# Mutating a minibinder against tail tubular protein A

The target is tail tubular protein A: MASQTEVCNRALTKIGAARITGILDNSKGARVMNALWDTVRKAELRRKIWQFATVRTTLPAITPAPAWGYNNAFQLPSDFLRLVQVNDTFAVPGLTDYRDQDDSAYVIEGNQLLTVFNAPLKIRYIKDVPDTGVWDALFVEAIAAKLAYEACEEITQSNTKKQTAQQDYTAALRDAVATGAIERPPQGFPDDSWMLIRI

The starting minibinder is: SSHRLYLYLYYYFKIRNNFLEAHPTNLKKLAKLERLHARAVQAGDEEKAEQYADYIEELRAFIEEQIEIYEARMAALEEAYRNN

Folding the sequences together gives this model.
């Protein structure tokens, strides 16, 4: 499995920059990689529904209830990056239900999800995954390409290498879709214990 | 027996009503995303156009999966009723 240093070196190699021996090196490459690391990781986890970062959970209602507009408030998990689903409705980032009101049943305000739905609330969301040891191999490739793309202007100022990094990124995402690393939940019969009751 | 039929109808309407509560909402979101995508394309906003296209793909896959789940639940209910 790739370490953070190995992912960063894969990125630096793509743009022809010197490798680093660790993220604490006193070099321009190490400083640029450190500056980009958290932001790129979190942004790319939010951009697509990566299977390795997907979580299903239920949330209890918290107090106080919203003053108006919604019935209940729920505390989002501490590792939360992107909401994918509330009960059986899909969540679209940036489409706030409160402002739209056409088809809105919930909104995210701060660290809380406000909704008309009752507890327990079923959600599916994307978590942050700082530990590179559990990353999907195609996520490693995507992050390395994106780091190279973002670092290119500061380190090499080469439009050709920036373009190549973008092509590598697109290829990694295409492969991730083809192999199921970026996918909707696996098909299968939902585990619903009430359906096990004999009729 | 009438007890078996009652349970069958109870779960039948539960499965149906759950699907009908969510599915129209998902379809409305898809229609909205398609309008936002078209606006972004017309405005030449390539970044937003790509972003909306990604969300559309994700939502279509989600809708398809929800239909498959609904159908699987109904099939399992029918099999349980027939075999008992």
């Amino acid at each position: 499995m790739a370490s953070q240093t190995e992912v960063c070196n894969r990125a630096l190699t793509k743009i022809g920059a010197a490798r680093i021996t660790g993220i604490l090196d006193n070099s321009k490459g190490a400083r640029v990689m450190n500056a980009l690391w958290d932001t790129v990781r979190k942004a790319e986890l939010r951009r697509k529904i990566w299977q390795f970062a997907t979580v299903r959970t239920t949330l209890p209602a918290i107090t106080p209830a919203p003053a108006w507009g919604y019935n209940n408030a729920f505390q989002l998990p501490s590792d939360f990056l992107r909401l994918v689903q509330v009960n059986d409705t899909f969540a679209v980032p940036g489409l706030t239900d409160y402002r739209d009101q056409d088809d809105s049943a919930y909104v995210i305000e701060g660290n809380q999800l406000l909704t008309v739905f009752n507890a327990p609330l079923k959600i599916r969301y994307i978590k942050d995954v700082p530990d590179t040891g559990v990353w999907d191999a195609l996520f490693v490739e995507a992050i390395a390409a994106k780091l190279a793309y973002e670092a290119c202007e500061e380190i090499t100022q080469s439009n050709t290498k920036k373009q190549t990094a973008q092509q590598d990124y697109t290829a990694a995402l295409r492969d991730a879709v083809a192999t199921g690393a970026i996918e909707r939940p696996p098909q299968g019969f939902p585990d619903d214990s009430w359906m096990l009751i004999r009729i | 027996s009438s007890h078996r039929l009652y349970l069958y109808l109870y779960y039948y309407f539960k499965i149906r009503n759950n699907f009908l509560e969510a599915h129209p909402t998902n379809l409305k979101k898809l229609a909205k995303l398609e309008r936002l995508h078209a606006r972004a394309v017309q405005a030449g906003d390539e970044e937003k156009a790509e972003q909306y296209a990604d969300y559309i793909e994700e939502l279509r896959a989600f809708i398809e999966e929800q239909i498959e789940i609904y159908e699987a639940r109904m099939a399992a209910l029918e099999e349980a009723y027939r075999n008992n």

Every structure and effect described here is a model's prediction, plausible but never checked by experiment.

## Around the target's Asp88–Pro93 loop

The first mutant puts arginine in place of the binder's Ala22 and Thr25, phenylalanine in place of Asn26 and tryptophan in place of Leu59. Ala22, Thr25 and Leu59 rest on the target's Asp88, Thr89 and Phe90 respectively, while Asn26 hydrogen-bonds to the loop's backbone. Predicted affinity falls sharply, and the starting design remains the parent. No reliable complex emerges, perhaps because every replacement is bulkier and phenylalanine cannot make those hydrogen bonds.

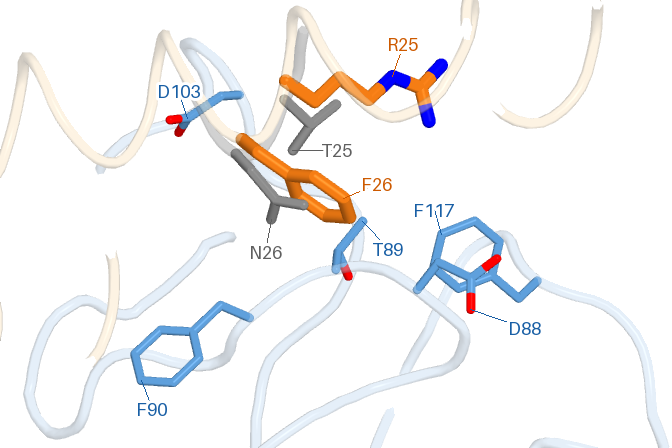
Arginine at 25 and phenylalanine at 26 near target Asp88, Thr89 and Phe90, with old side chains gray, new ones orange and target residues blue. Each close-up shows one of several predicted models, with close polar atoms joined by dashes; only those that persist from model to model count as bonds in the text.

Next come isoleucine in place of Leu36, which grazes the target's Leu95, and histidine in place of Tyr55, which lies against its Val92 and Pro93. The result is a steep drop in predicted affinity. The model cannot place this binder convincingly; a smaller, more polar ring may cover that nonpolar patch poorly.

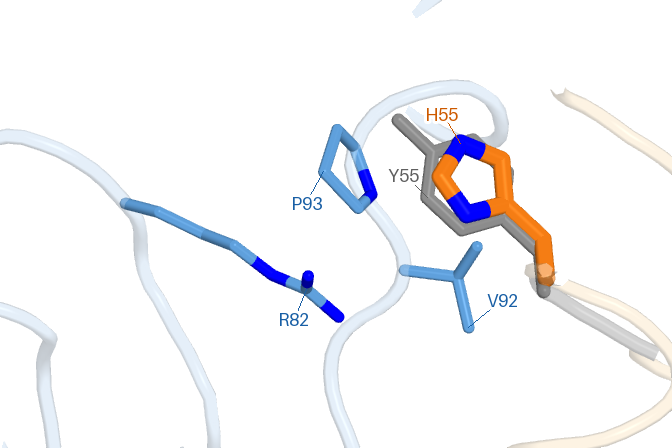
Histidine in place of Tyr55, with target Arg82, Val92 and Pro93.

Another mutant has isoleucine in place of Leu59, leucine in place of Phe62, serine in place of Ala80 and valine in place of Asn84. Leu59 meets the target's Phe90, and Phe62 spans Gln85, Asp88, Thr89 and Phe90. Ala80 brushes the target's Ile199, whose backbone Asn84 hydrogen-bonds. Predicted affinity falls. The binder shifts, its Ile59 meeting Val92 and its Leu62 reaching only Val84 and Phe90, while the bond to Ile199 disappears. Losing the broad aromatic ring is one plausible cause.

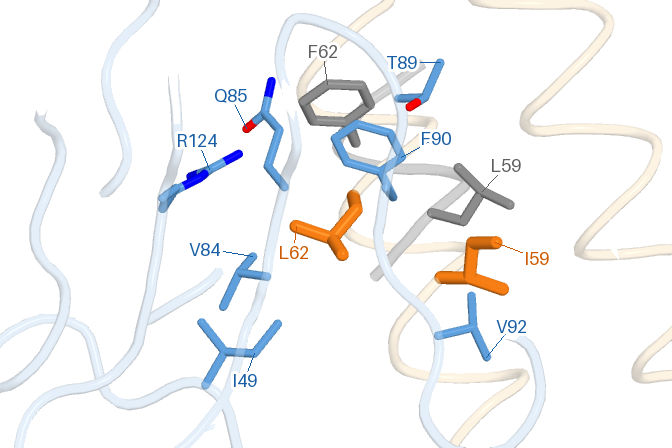
Leucine at 62 and isoleucine at 59, with target Val84, Phe90 and Val92.

Now arginine goes in place of Gln66, which skims the target's Gln85 and Asp88, and glutamine in place of Arg73, which forms a salt bridge with its Asp192. Predicted affinity holds about level, so neither is kept. Arg66 pairs with Asp88 while Gln73 loses touch, so one bridge may simply substitute for another.

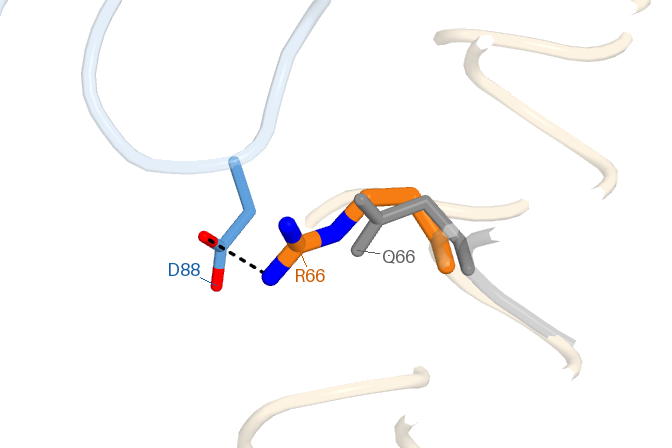
Arginine in place of Gln66, with target Asp88.

The next pair is isoleucine in place of Tyr55 and tyrosine in place of Phe62, changing the rings that cover the target's Val92–Pro93 patch and Asp88–Phe90 stretch. Down goes predicted affinity, by a wide margin. The binding geometry becomes uncertain. Isoleucine lacks a flat face and tyrosine's hydroxyl needs room, so either could be responsible.

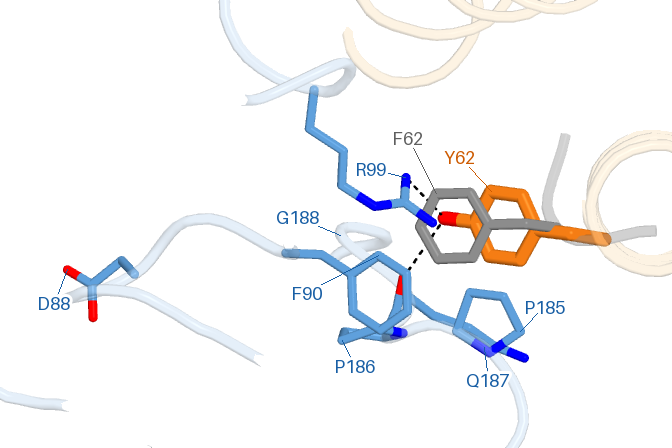
Tyrosine in place of Phe62, with target residues including Asp88 and Phe90.

This mutant carries arginine in place of Asn26, histidine in place of Lys29, tryptophan in place of Glu58 and valine in place of Ile69. Asn26 and Lys29 hydrogen-bond to the target loop's backbone, and Lys29 also to its Tyr106. Glu58 touches the target's Ile49 and Phe90 and pairs with Arg82; Ile69 has no regular partner. Predicted affinity plunges, and the model finds no dependable arrangement. Disrupting so many polar links at once probably costs too much.

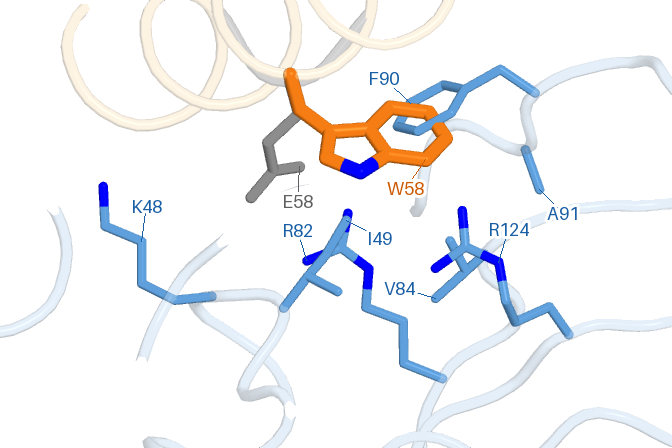
Tryptophan in place of Glu58, with target Ile49, Arg82 and Phe90.

Phenylalanine in place of Leu59 arrives with methionine in place of Phe62, both at positions touching the target's Phe90. This mutant's predicted affinity is far lower. With no trustworthy complex to inspect, one can only suspect crowding at 59 or the missing ring at 62.

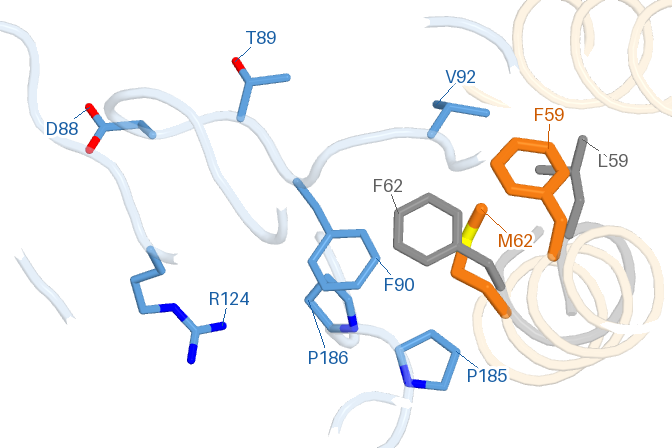
Methionine at 62 and phenylalanine at 59, with target Thr89, Phe90 and Val92.

Then glutamine goes in place of Leu33, which leans on the target's Val92, and glutamate in place of Phe62, over the Asp88–Phe90 stretch. Predicted affinity falls a long way, and the binder has no clear seat. Both mutations make nonpolar contacts polar, and glutamate may also repel the target's Asp88.

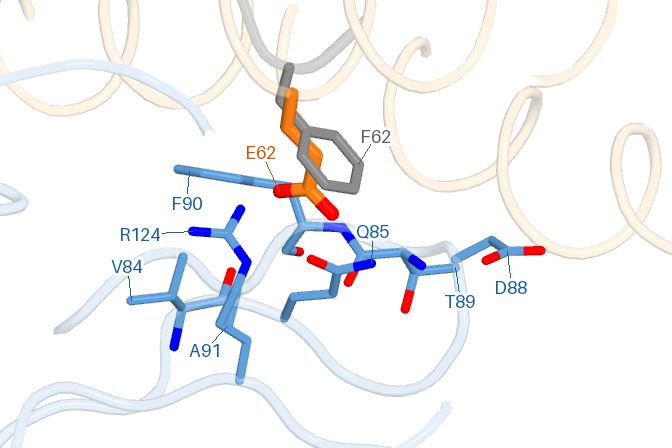
Glutamate in place of Phe62, with target Gln85, Asp88, Thr89 and Phe90.

## The rim and the flanks of Phe90

Lysine goes in place of both Glu65, which touches the target's Gln187, and Glu68, which pairs with its Arg184. Little happens to predicted affinity, and the parent stays. The binder shifts, Lys68 has no partner, and Lys65 sits near the target's like-charged Arg56. That tolerance suggests the original contacts contribute little.

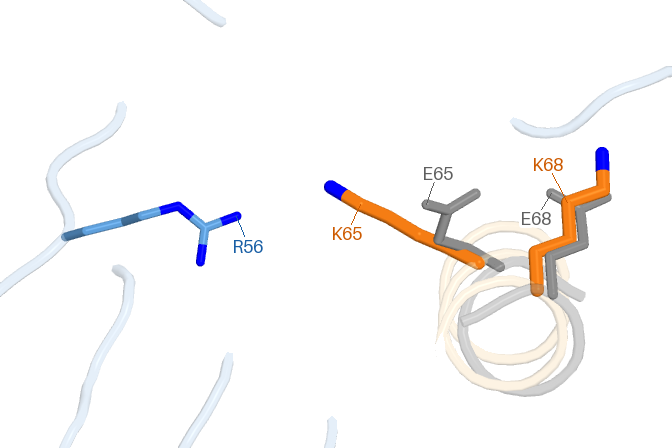
Lysines at 65 and 68, with target Arg56.

Isoleucine in place of Thr25, which contacts the target's Thr89, comes with glutamine in place of Ala72, which contacts its Phe189. Predicted affinity is essentially unchanged, and both are set aside. Ile25 still meets Thr89 while Gln72 only skims Phe189, suggesting that position 25 can do without a hydroxyl.

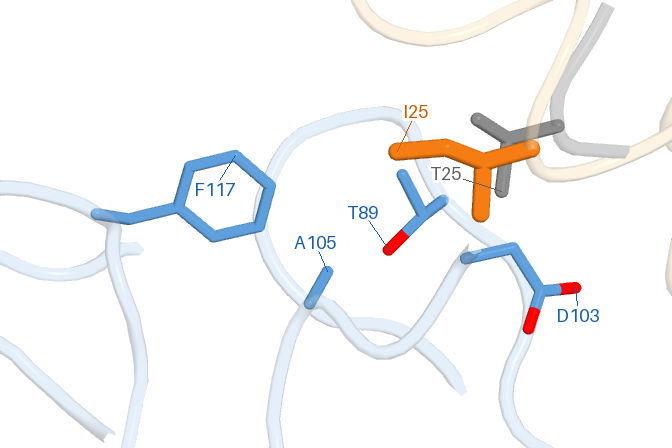
Isoleucine in place of Thr25, with target Thr89, Asp103 and Phe117.

The following mutant has glutamine in place of Arg4, which makes no lasting contact, and isoleucine in place of Leu59, beside the target's Phe90. It ties with the parent in predicted affinity and is not kept. Ile59 preserves the Phe90 contact, so the earlier loss involving isoleucine here probably arose from the accompanying mutations.

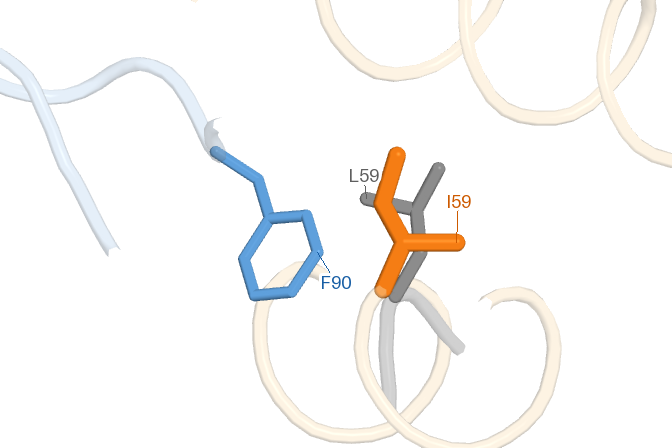
Isoleucine in place of Leu59, with target Phe90.

Valine now goes in place of Thr25, against the target's Thr89, and arginine in place of Lys28, which has no consistent partner. Predicted affinity rises, making this the new parent. The binder shifts; Val25 keeps the Thr89 contact, and Arg28 forms a salt bridge with the target's Asp100. Arginine's broad charged tip may suit this acidic edge, though the two mutations cannot be separated.

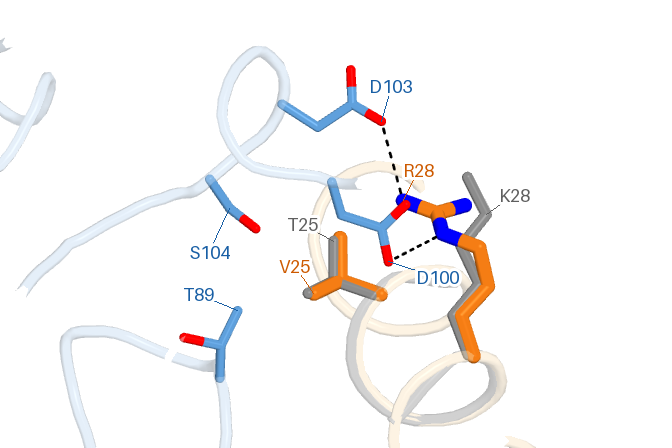
Valine at 25 and arginine at 28, with target Thr89, Asp100 and Asp103.

To that parent come alanine in place of Leu59, on the target's Phe90, and glutamine in place of Ala72, now out of contact. Predicted affinity climbs, and both mutations are carried forward. Ala59 still touches Phe90, while Gln72 finds no partner. As the binder shifts, its Asn26 settles against Thr89 and Phe90, and its Lys29 against Phe90. A smaller residue at 59 may let the loop nestle closer, consistent with the losses in mutants bearing large rings there, although none changes 59 alone.

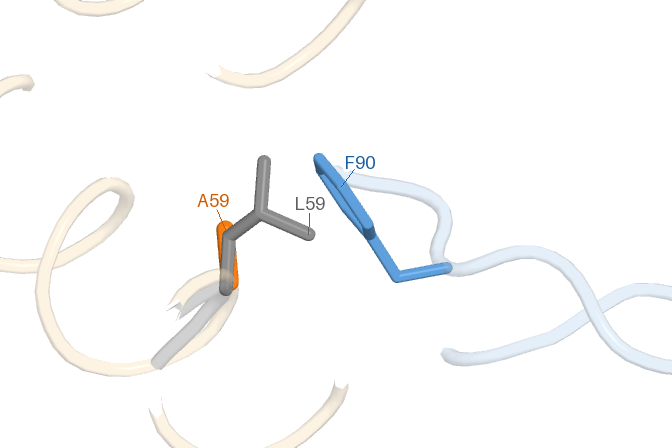
Alanine in place of Leu59, with target Phe90.

## The Arg47 edge and the loop backbone

This mutant combines glycine in place of Pro24, leucine in place of Gln51, alanine in place of Glu64 and histidine in place of Asn84. Pro24 and Gln51 have no steady partners, Glu64 grazes the target's Arg184, and Asn84 touches its Ile199. A rise in predicted affinity makes this the parent. Of the new residues, only Leu51 holds a contact, against the target's Arg47. The binder's Asp54 gains a salt bridge to that arginine, and its Arg28 reaches the target's Asp103. Engaging Arg47 may explain the gain, but no single mutation can claim it.

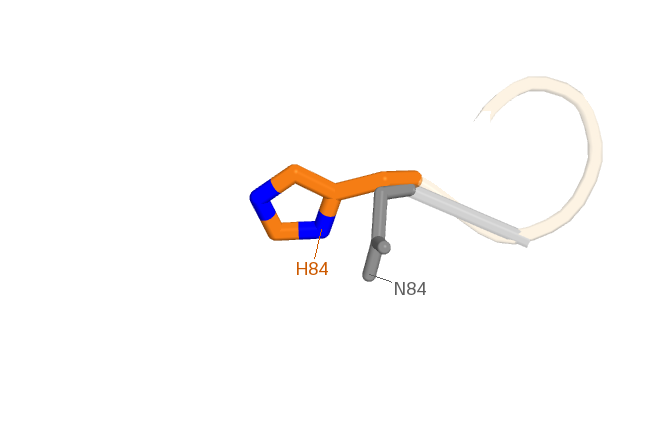
Histidine in place of Asn84, with no target residue close enough to draw.

Next are valine in place of Ala22, serine in place of Asp54, proline in place of Ala64 and isoleucine in place of Glu71. Ala22 touches the target's Asp88, Asp54 pairs with its Arg47 and Lys48, and the other two have no stable contact. Predicted affinity tumbles, so the parent stands. Val22 still meets Asp88, but Ser54 manages only a hydrogen bond to Lys48, and Leu51 loses Arg47. The missing charge is a likely cause, as is proline disrupting the binder's second helix.

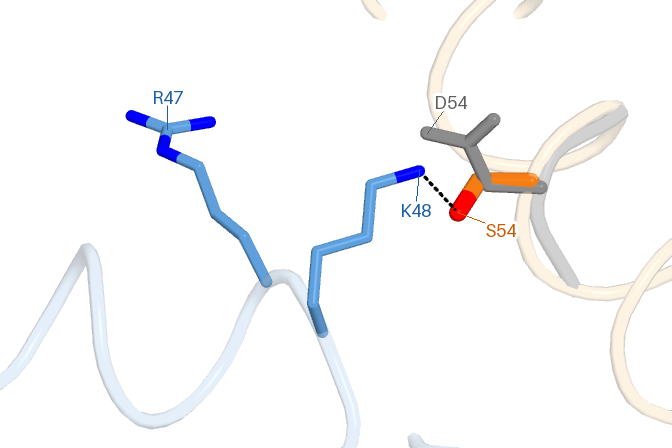
Serine in place of Asp54, with target Arg47 and Lys48.

Glutamate in place of Lys29 is paired with lysine in place of Glu78. Lys29 hydrogen-bonds to the backbone of the target's Phe90 and lies against Phe90 and Leu95; Glu78 has no regular contact. The mutant falls far below the parent in predicted affinity. The binder shifts, and Glu29 touches Phe90 without the hydrogen bond, probably because a carboxylate cannot donate one to a backbone carbonyl.

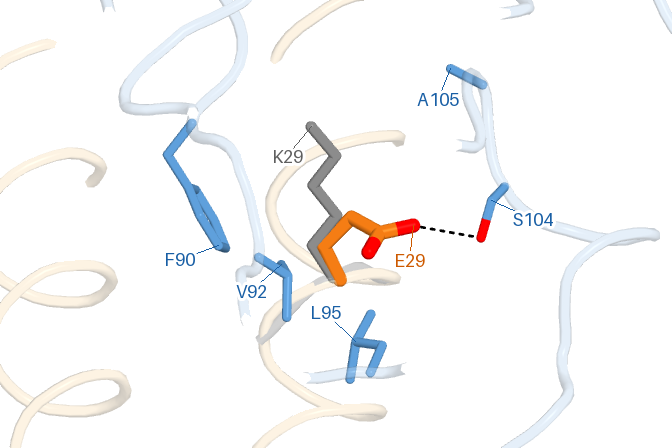
Glutamate in place of Lys29, with target Phe90, Val92 and Leu95.

## What this target wants

The best design is that surviving parent, carrying Gly24, Val25, Arg28, Leu51, Ala59, Ala64, Gln72 and His84, with a predicted affinity far above the starting design's: SSHRLYLYLYYYFKIRNNFLEAHGVNLRKLAKLERLHARAVQAGDEEKAELYADYIEEARAFIAEQIEIYEQRMAALEEAYRNH

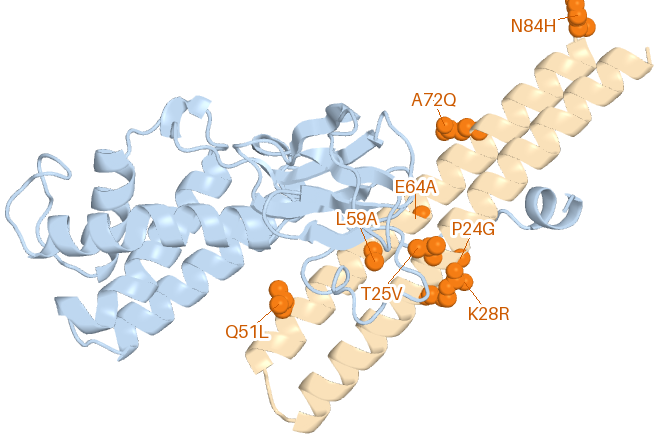
The final complex, with the target pale blue, the binder pale orange and side chains that differ from the start as orange spheres.

The predictions favor a close fit around the target's Phe90 loop. On the binder, that means phenylalanine at 62, tyrosine at 55 over Val92 and Pro93, leucine at 33, and compact side chains at 22, 25 and 59. Asn26 and Lys29 supply hydrogen bonds to the loop's backbone.

Around this core, they favor complementary charges: binder Arg28 toward the target's Asp100 and Asp103, Glu58 toward Arg82, and Asp54 toward Arg47 and Lys48, with Leu51 alongside Arg47. The starting contacts with the target's C-terminal stretch appear dispensable.

Since mutations came in groups, the cautions are inferences too: avoid large rings at 59, replacements for Tyr55 or Phe62, loss of the hydrogen-bond donors at 26 and 29 or the negative charge at 54, and proline within the second helix.